Interviewer: How does a small helical protein grip a loop-rich surface that mixes acidic side chains, arginines and exposed backbone? That is the problem at this site on the enamine deaminase RidA.

The target sequence is: MIRKENAKEAKYLGLNIENEYGYAQGVKVGDTIYLSGQVSVDGQGNVVGIGNMETQILQAYANIQKVLEQYNASIENVVDEIIFVTDMEAASRVAGKCRREIYSGTPVVASTVIEISRLAVPELMVEIKCTAKI

The starting minibinder, 74 residues long, is: SELNLRIQFADIYRDANLVFRRKKRAGLLSDGEISKYQNLIEEAYDVLSSESGYDKKAARKYIALLEKALAELQ

In silico complex, binder last:
Amino acid sequence: MIRKENAKEAKYLGLNIENEYGYAQGVKVGDTIYLSGQVSVDGQGNVVGIGNMETQILQAYANIQKVLEQYNASIENVVDEIIFVTDMEAASRVAGKCRREIYSGTPVVASTVIEISRLAVPELMVEIKCTAKI
Amino acid sequence: SELNLRIQFADIYRDANLVFRRKKRAGLLSDGEISKYQNLIEEAYDVLSSESGYDKKAARKYIALLEKALAELQ
Repeated sequence: MIRKENAKEAKYLGLNIENEYGYAQGVKVGDTIYLSGQVSVDGQGNVVGIGNMETQILQAYANIQKVLEQYNASIENVVDEIIFVTDMEAASRVAGKCRREIYSGTPVVASTVIEISRLAVPELMVEIKCTAKI
Repeated sequence: SELNLRIQFADIYRDANLVFRRKKRAGLLSDGEISKYQNLIEEAYDVLSSESGYDKKAARKYIALLEKALAELQ
């Protein structure tokens, strides 16, 4: 039987939660990369930038870039994002600056920002869900 | 420790801000109450989000004010 081009190619960051909850940080099918929502954690799973929305946004995007690099892709391949925040006012103050830094200019990405009550860890203020095309 | 203080501050800030936003959206606050709690939330955030020279005395002050605000709002 010939295998279809729709095989799933999973990538990980090496975090304990990947095994504990049984999920990948990215799954590529064909030319589409589906990323799990990324948050402000370091390589050991510790929250970075407690209380600081700007630091957390930048760290979440850094983790997105780390997953994409494993597919030989970059932030420029992101076509759609959903940004979940626990404090819309704090996010609004810094989002434009952060996104211009991350996308190296004006972003060309479909984007949604939503305020929510909480994330999985109380110290987290932002989670970013992305889809990329190569 | 500073880490524990940062976590405590972030927790009370989140809880107070969430209840404030809910009551504001529900039309349950006077203009004076909106101004008072908005100013407190903004001042608290400036201290909470500081990474260099974290002012522990200011942090404890705003933790207490936010705890009082949360009690008043509930």

Designer: It has to match both charge and shape. Every structure and effect here comes from computational prediction, not measurement. Each step is compared with the parent sequence, the best design so far. Residues are the binder's unless I assign them to the target.

Interviewer: What comes of Ser49Thr + Glu51Gln, where helix 2 runs into a loop?

Designer: That variant is expected to be a much weaker binder. Ser49 makes a backbone hydrogen bond with target Asn52, while Glu51 rests against that residue and hydrogen-bonds to target Thr55. After the swaps, no reliable binding arrangement emerges, and neither can be blamed alone.

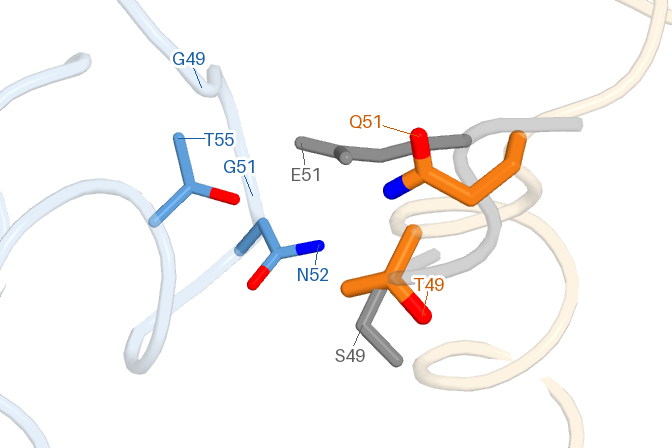
Ser49Thr + Glu51Gln, with old side chains gray, new ones orange, and target residues, including Asn52 and Thr55, blue. Dashes in these pictures mark polar contacts in a single prediction; some don't hold up in repeat predictions, and the text doesn't count them.

Interviewer: And Leu48Met, in helix 2?

Designer: A stronger binder is expected, and this becomes the parent sequence. Both side chains lie against target Gly51. Flexible, unbranched methionine may fit better over the backbone that glycine leaves exposed.

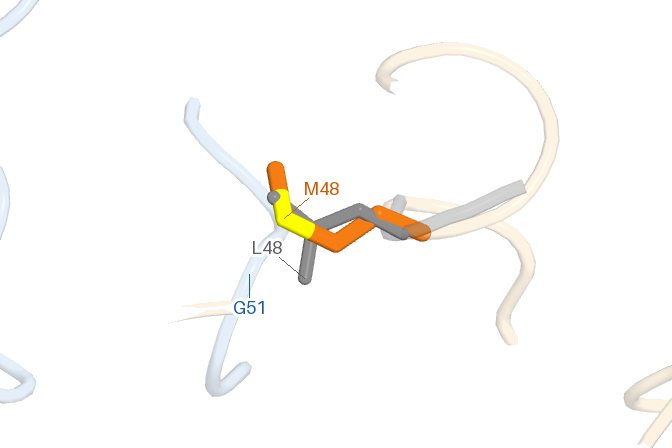
Leu48Met beside target Gly51.

Interviewer: What about Ser50Pro + Ser52Glu, in the loop after helix 2?

Designer: Expect a much weaker binder. Neither serine touches the target consistently, yet the variant cannot be placed with confidence. Proline might distort the loop, or glutamate might add unwelcome charge; the contacts don't say.

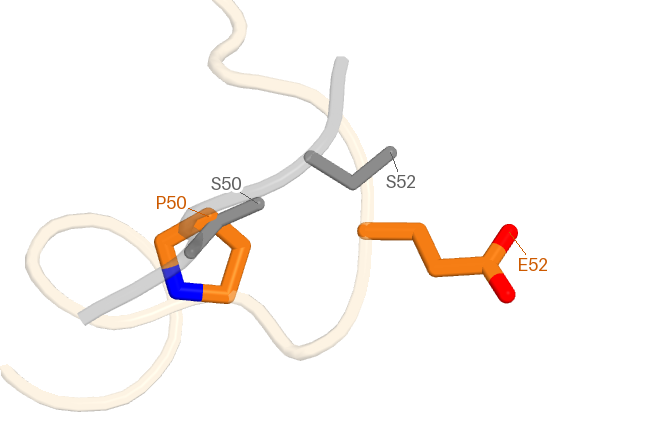
Ser50Pro + Ser52Glu, with no target residue close enough to draw.

Interviewer: How does Arg21Lys fare in helix 1?

Designer: It is expected to be a stronger binder, so the swap stays. Arginine pairs with target Glu115 and hydrogen-bonds to the backbone of target Thr86. Lysine forms salt bridges with target Asp87, Glu89 and Glu115. Its compact charged tip seems to suit this acidic cluster, even though Arg25 loses its bridge to target Glu115.

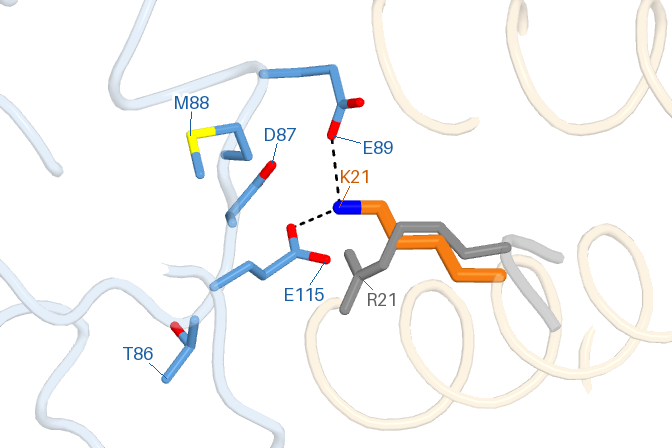
Arg21Lys among target Thr86, Asp87, Glu89 and Glu115.

Interviewer: Earlier in that helix, what does Ile7Arg + Asp11Arg do?

Designer: The pair is expected to make a stronger binder, and both join the parent sequence. Asp11 puts negative charge near target Glu123, whereas Arg11 forms a salt bridge with it and leans on target Pro122. Arg7 touches target Glu123 but lacks isoleucine's contact with target Ile50. Turning repulsion into attraction plausibly helps, though this step isolates neither swap.

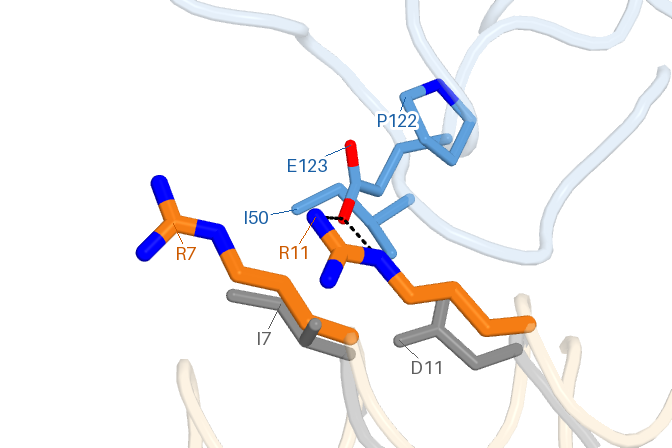
Ile7Arg + Asp11Arg with target Ile50, Pro122 and Glu123.

Interviewer: And Tyr45Arg, in helix 2?

Designer: The expectation is a weaker binder. Arginine keeps tyrosine's contact with target Ala90 and gains a salt bridge to target Asp87. However, it loses the hydrogen bond to the backbone of target Met53 and approaches the positive target Arg93, costs that apparently outweigh the gain.

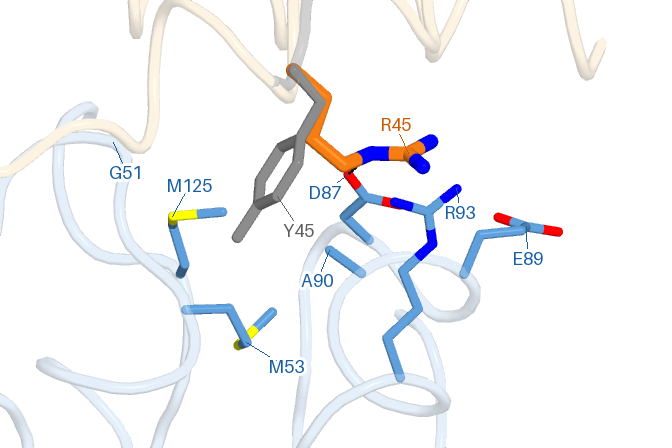
Tyr45Arg near target Met53, Asp87, Ala90 and Arg93.

Interviewer: What follows from Arg22Ser + Met48Trp, in helices 1 and 2?

Designer: This is expected to be a far weaker binder, with no dependable placement on the target. Arg22 only grazes target Ser117, while Met48 sits against target Gly51. Tryptophan may be too bulky there, but the effects are entangled.

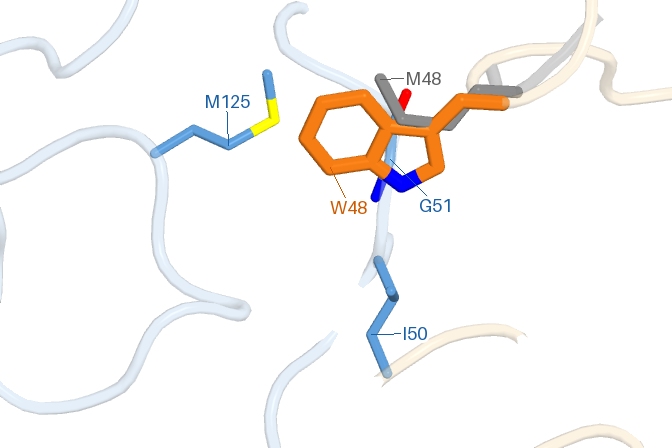
Met48Trp with target Ile50, Gly51 and Met125.

Interviewer: And Leu18Gln + Met48Trp?

Designer: Again a far weaker binder is expected, and its position is uncertain. Leu18, in helix 1, normally rests on target Ser117, so replacing it may matter. Still, tryptophan is common to both steps, which strengthens the suspicion of crowding.

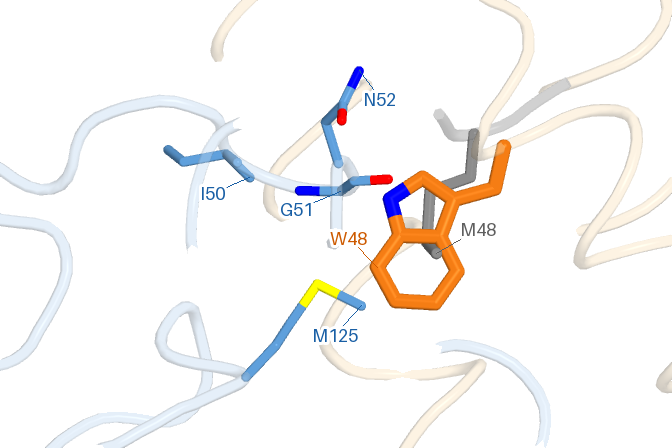
Met48Trp with target Ile50, Gly51, Asn52 and Met125.

Interviewer: What does Arg14Ile do in helix 1?

Designer: It is expected to give a weaker binder. Arginine lies against target Pro122, while isoleucine merely brushes that residue and others nearby. The shorter, branched chain probably lacks reach, and a new hydrogen bond from Arg22 to target Ser117 doesn't appear to compensate.

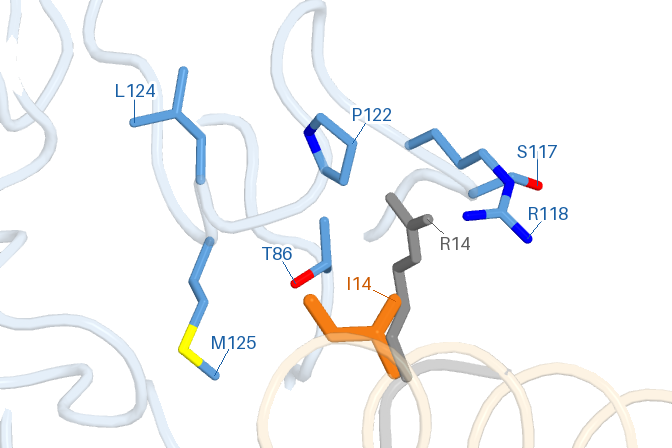
Arg14Ile near target Thr86, Ser117 and Pro122.

Interviewer: How about Arg7His?

Designer: An equally strong binder, roughly, is expected, so Arg7 stays. Histidine keeps the contact with target Glu123, adds a hydrogen bond to it and reaches target Ile50. These extra contacts bring no evident benefit.

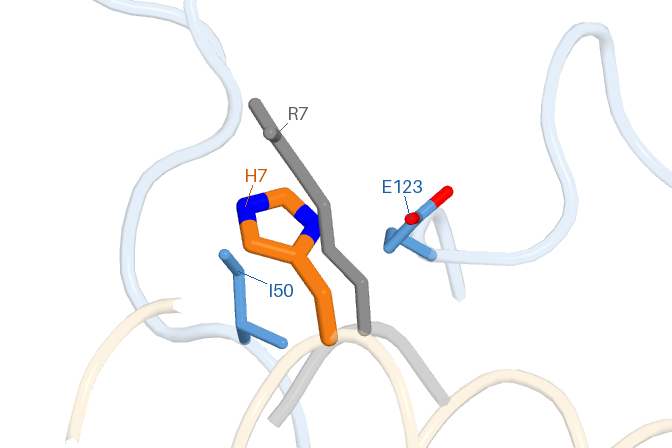
Arg7His beside target Ile50 and Glu123.

Interviewer: And Arg14Gln + Lys56Thr?

Designer: That is expected to be a comparable binder, and neither swap is kept. Gln14 trades contact with target Pro122 for a hydrogen bond to the backbone of target Ser117, perhaps an even exchange. Position 56, in helix 3, has no lasting target contact either way.

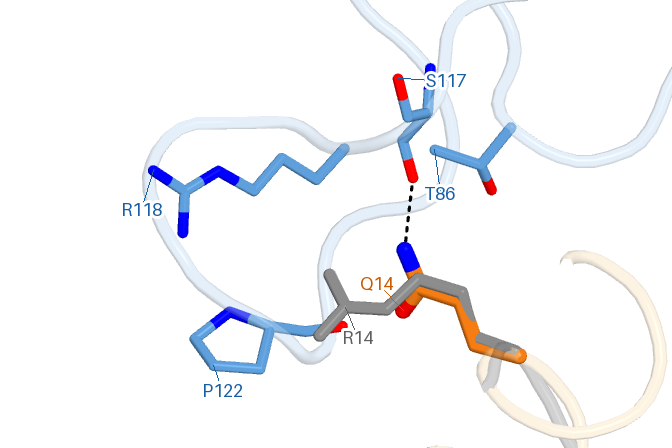
Arg14Gln with target Ser117, Arg118 and Pro122.

Interviewer: What happens with Lys21Tyr + Glu51Tyr?

Designer: We expect a much weaker binder. Tyr21 touches target Glu89 but cannot replace lysine's salt bridges. Tyr51 lies against target Gly49 and Asn52, and hydrogen-bonds to the backbone of target Ile50 instead of to target Thr55. Losing the charge at 21 is a likely cost, though either swap could contribute.

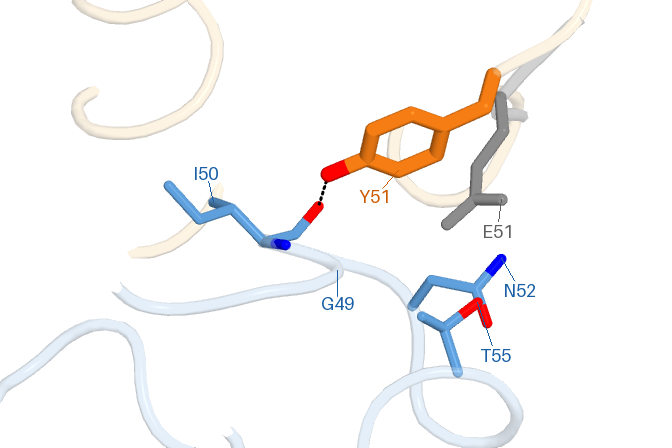
Glu51Tyr among target Gly49, Ile50, Asn52 and Thr55.

Interviewer: And Arg14Gln + Asn17Arg, a turn apart in helix 1?

Designer: Expected binding is about unchanged, and the parent sequence stands. Gln14 leaves target Pro122 and hydrogen-bonds to the backbone of target Thr86 and Ser117. Where Asn17 hardly reaches target Asp87, Arg17 forms salt bridges with target Asp87 and Glu115. Meanwhile Tyr13 loses its packing against that aspartate and Lys21 its bridge to it, so gains and losses may cancel.

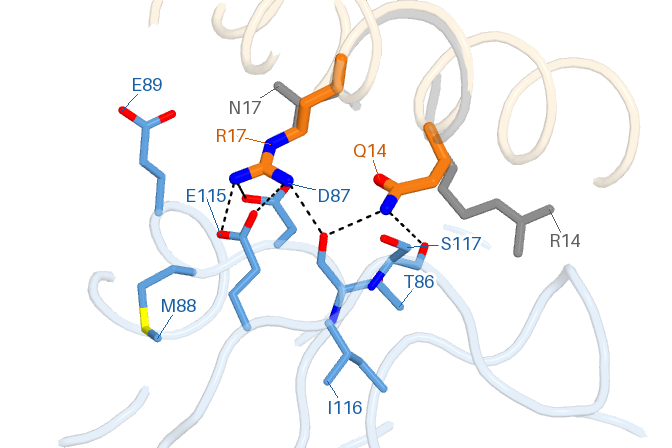
Arg14Gln + Asn17Arg near target Thr86, Asp87, Glu115 and Ser117.

Interviewer: What about Asn17Lys alone?

Designer: This one is expected to be a weaker binder. Lys17 turns a glancing contact into salt bridges with target Asp87 and Glu89, but Lys21 again loses its bridge to the aspartate. Neighbouring positive charges may compete for the same acids, here without the previous step's added backbone hydrogen bonds.

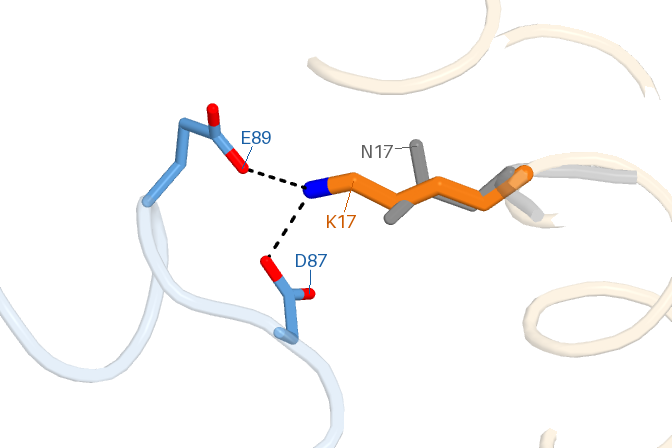
Asn17Lys beside target Asp87 and Glu89.

Interviewer: How does Arg22Ile + Tyr45Leu turn out?

Designer: A much weaker binder is the expectation. Ile22 gives up a faint contact with target Ser117. Leu45 touches target Ala90 and Arg93 but cannot hydrogen-bond to target Met53, and Lys21 loses its bridge to target Glu89. I suspect position 45, though the pair can't establish that.

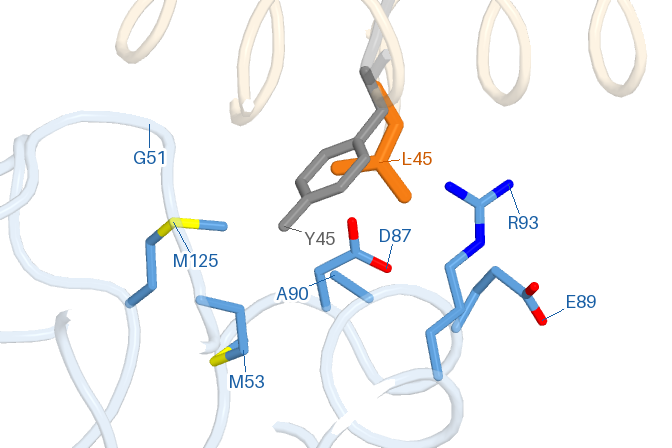
Tyr45Leu near target Met53, Ala90 and Arg93.

Interviewer: And Arg11Asp + Met48Phe?

Designer: Together they are expected to yield a far weaker binder. Asp11 still touches target Pro122 but loses the salt bridge to target Glu123, which Arg7 picks up. Phe48 keeps contact with target Gly51 and adds target Met125. The restored negative charge, the rigid ring or both could be responsible.

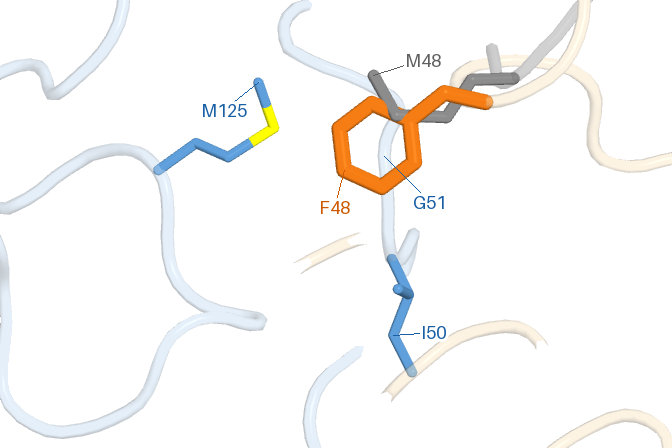
Met48Phe with target Ile50, Gly51 and Met125.

Interviewer: What of Arg7His + Arg14Trp?

Designer: It is expected to be neither a stronger nor a weaker binder, so the pair is left behind. His7 again adds contact with target Ile50 and a hydrogen bond to target Glu123. Trp14 retains target Pro122, reaches target Arg118 and hydrogen-bonds to the backbone of target Ser117, suggesting room for bulk here.

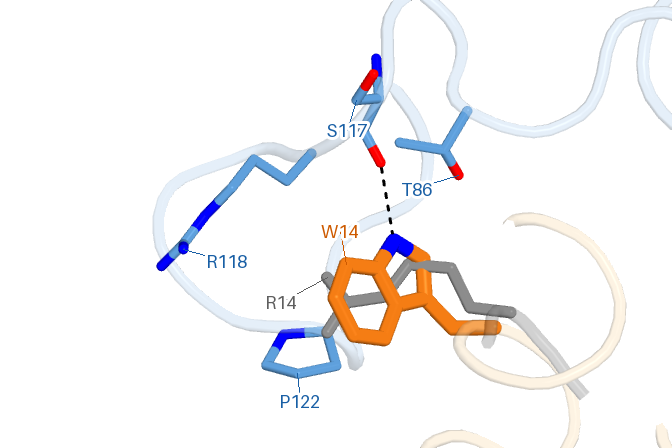
Arg14Trp among target Ser117, Arg118 and Pro122.

Interviewer: What does Tyr45Phe do?

Designer: The result is expected to be a much weaker binder. The ring still meets target Ala90 and also touches target Arg93, but the hydrogen bond to the backbone of target Met53 is gone. Only a hydroxyl is removed, so that bond looks important, consistent with the arginine and leucine variants.

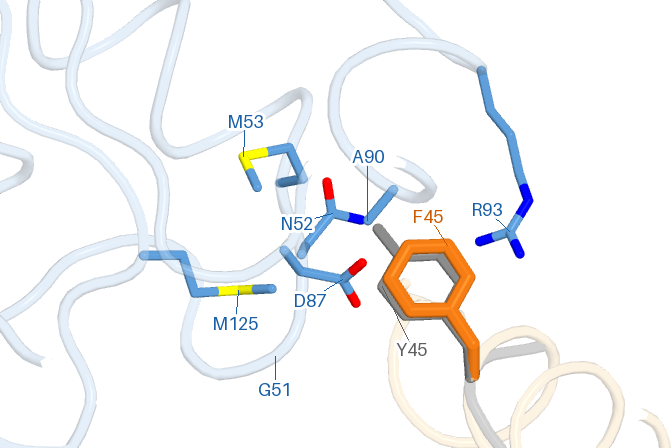
Tyr45Phe near target Met53, Ala90 and Arg93.

Interviewer: And Arg11Leu?

Designer: Expect a binder of similar strength; Arg11 remains. Leucine keeps the contact with target Pro122 while Arg7 takes over the salt bridge to target Glu123. Position 11 apparently needn't be positive when a neighbour supplies the charge.

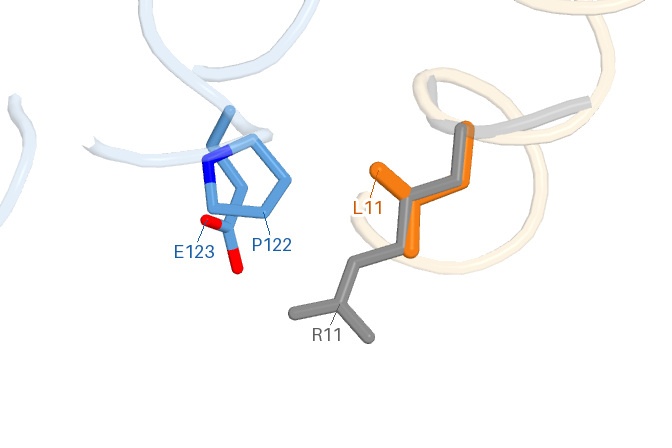
Arg11Leu beside target Pro122 and Glu123.

Interviewer: Which design ranks highest overall?

Designer: The one carrying Ile7Arg + Asp11Arg + Arg21Lys + Leu48Met. It is expected to be a much stronger binder than the start, and its interface is predicted with confidence.

Its sequence is: SELNLRRQFARIYRDANLVFKRKKRAGLLSDGEISKYQNLIEEAYDVMSSESGYDKKAARKYIALLEKALAELQ

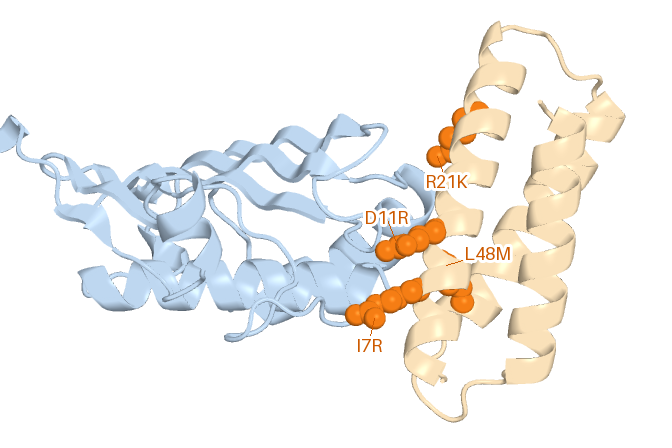
The whole final complex, with the target pale blue, the binder pale orange and side chains that differ from the start as orange spheres.

Interviewer: So what does this target want from a binder?

Designer: On helix 1, the predictions favor well-placed positive charge: lysine at 21 for target Asp87, Glu89 and Glu115, and arginine at 7 or 11 for target Glu123. Position 14 seems to want reach or a hydrogen-bond donor. Tyr13 and Leu18 complete that face, against target Asp87 and Ser117 respectively.

On helix 2, they favor tyrosine at 45, with its hydroxyl on the backbone of target Met53, and flexible methionine at 48 over target Gly51. Ser49 and Glu51 hold the contacts with target Asn52 and Thr55.

They disfavor losing that hydroxyl, isoleucine at 14 and an extra lysine at 17. On the less certain evidence of paired swaps, they also argue against aromatic rings at 48, an acid at 11 and remodelling positions 49 to 52.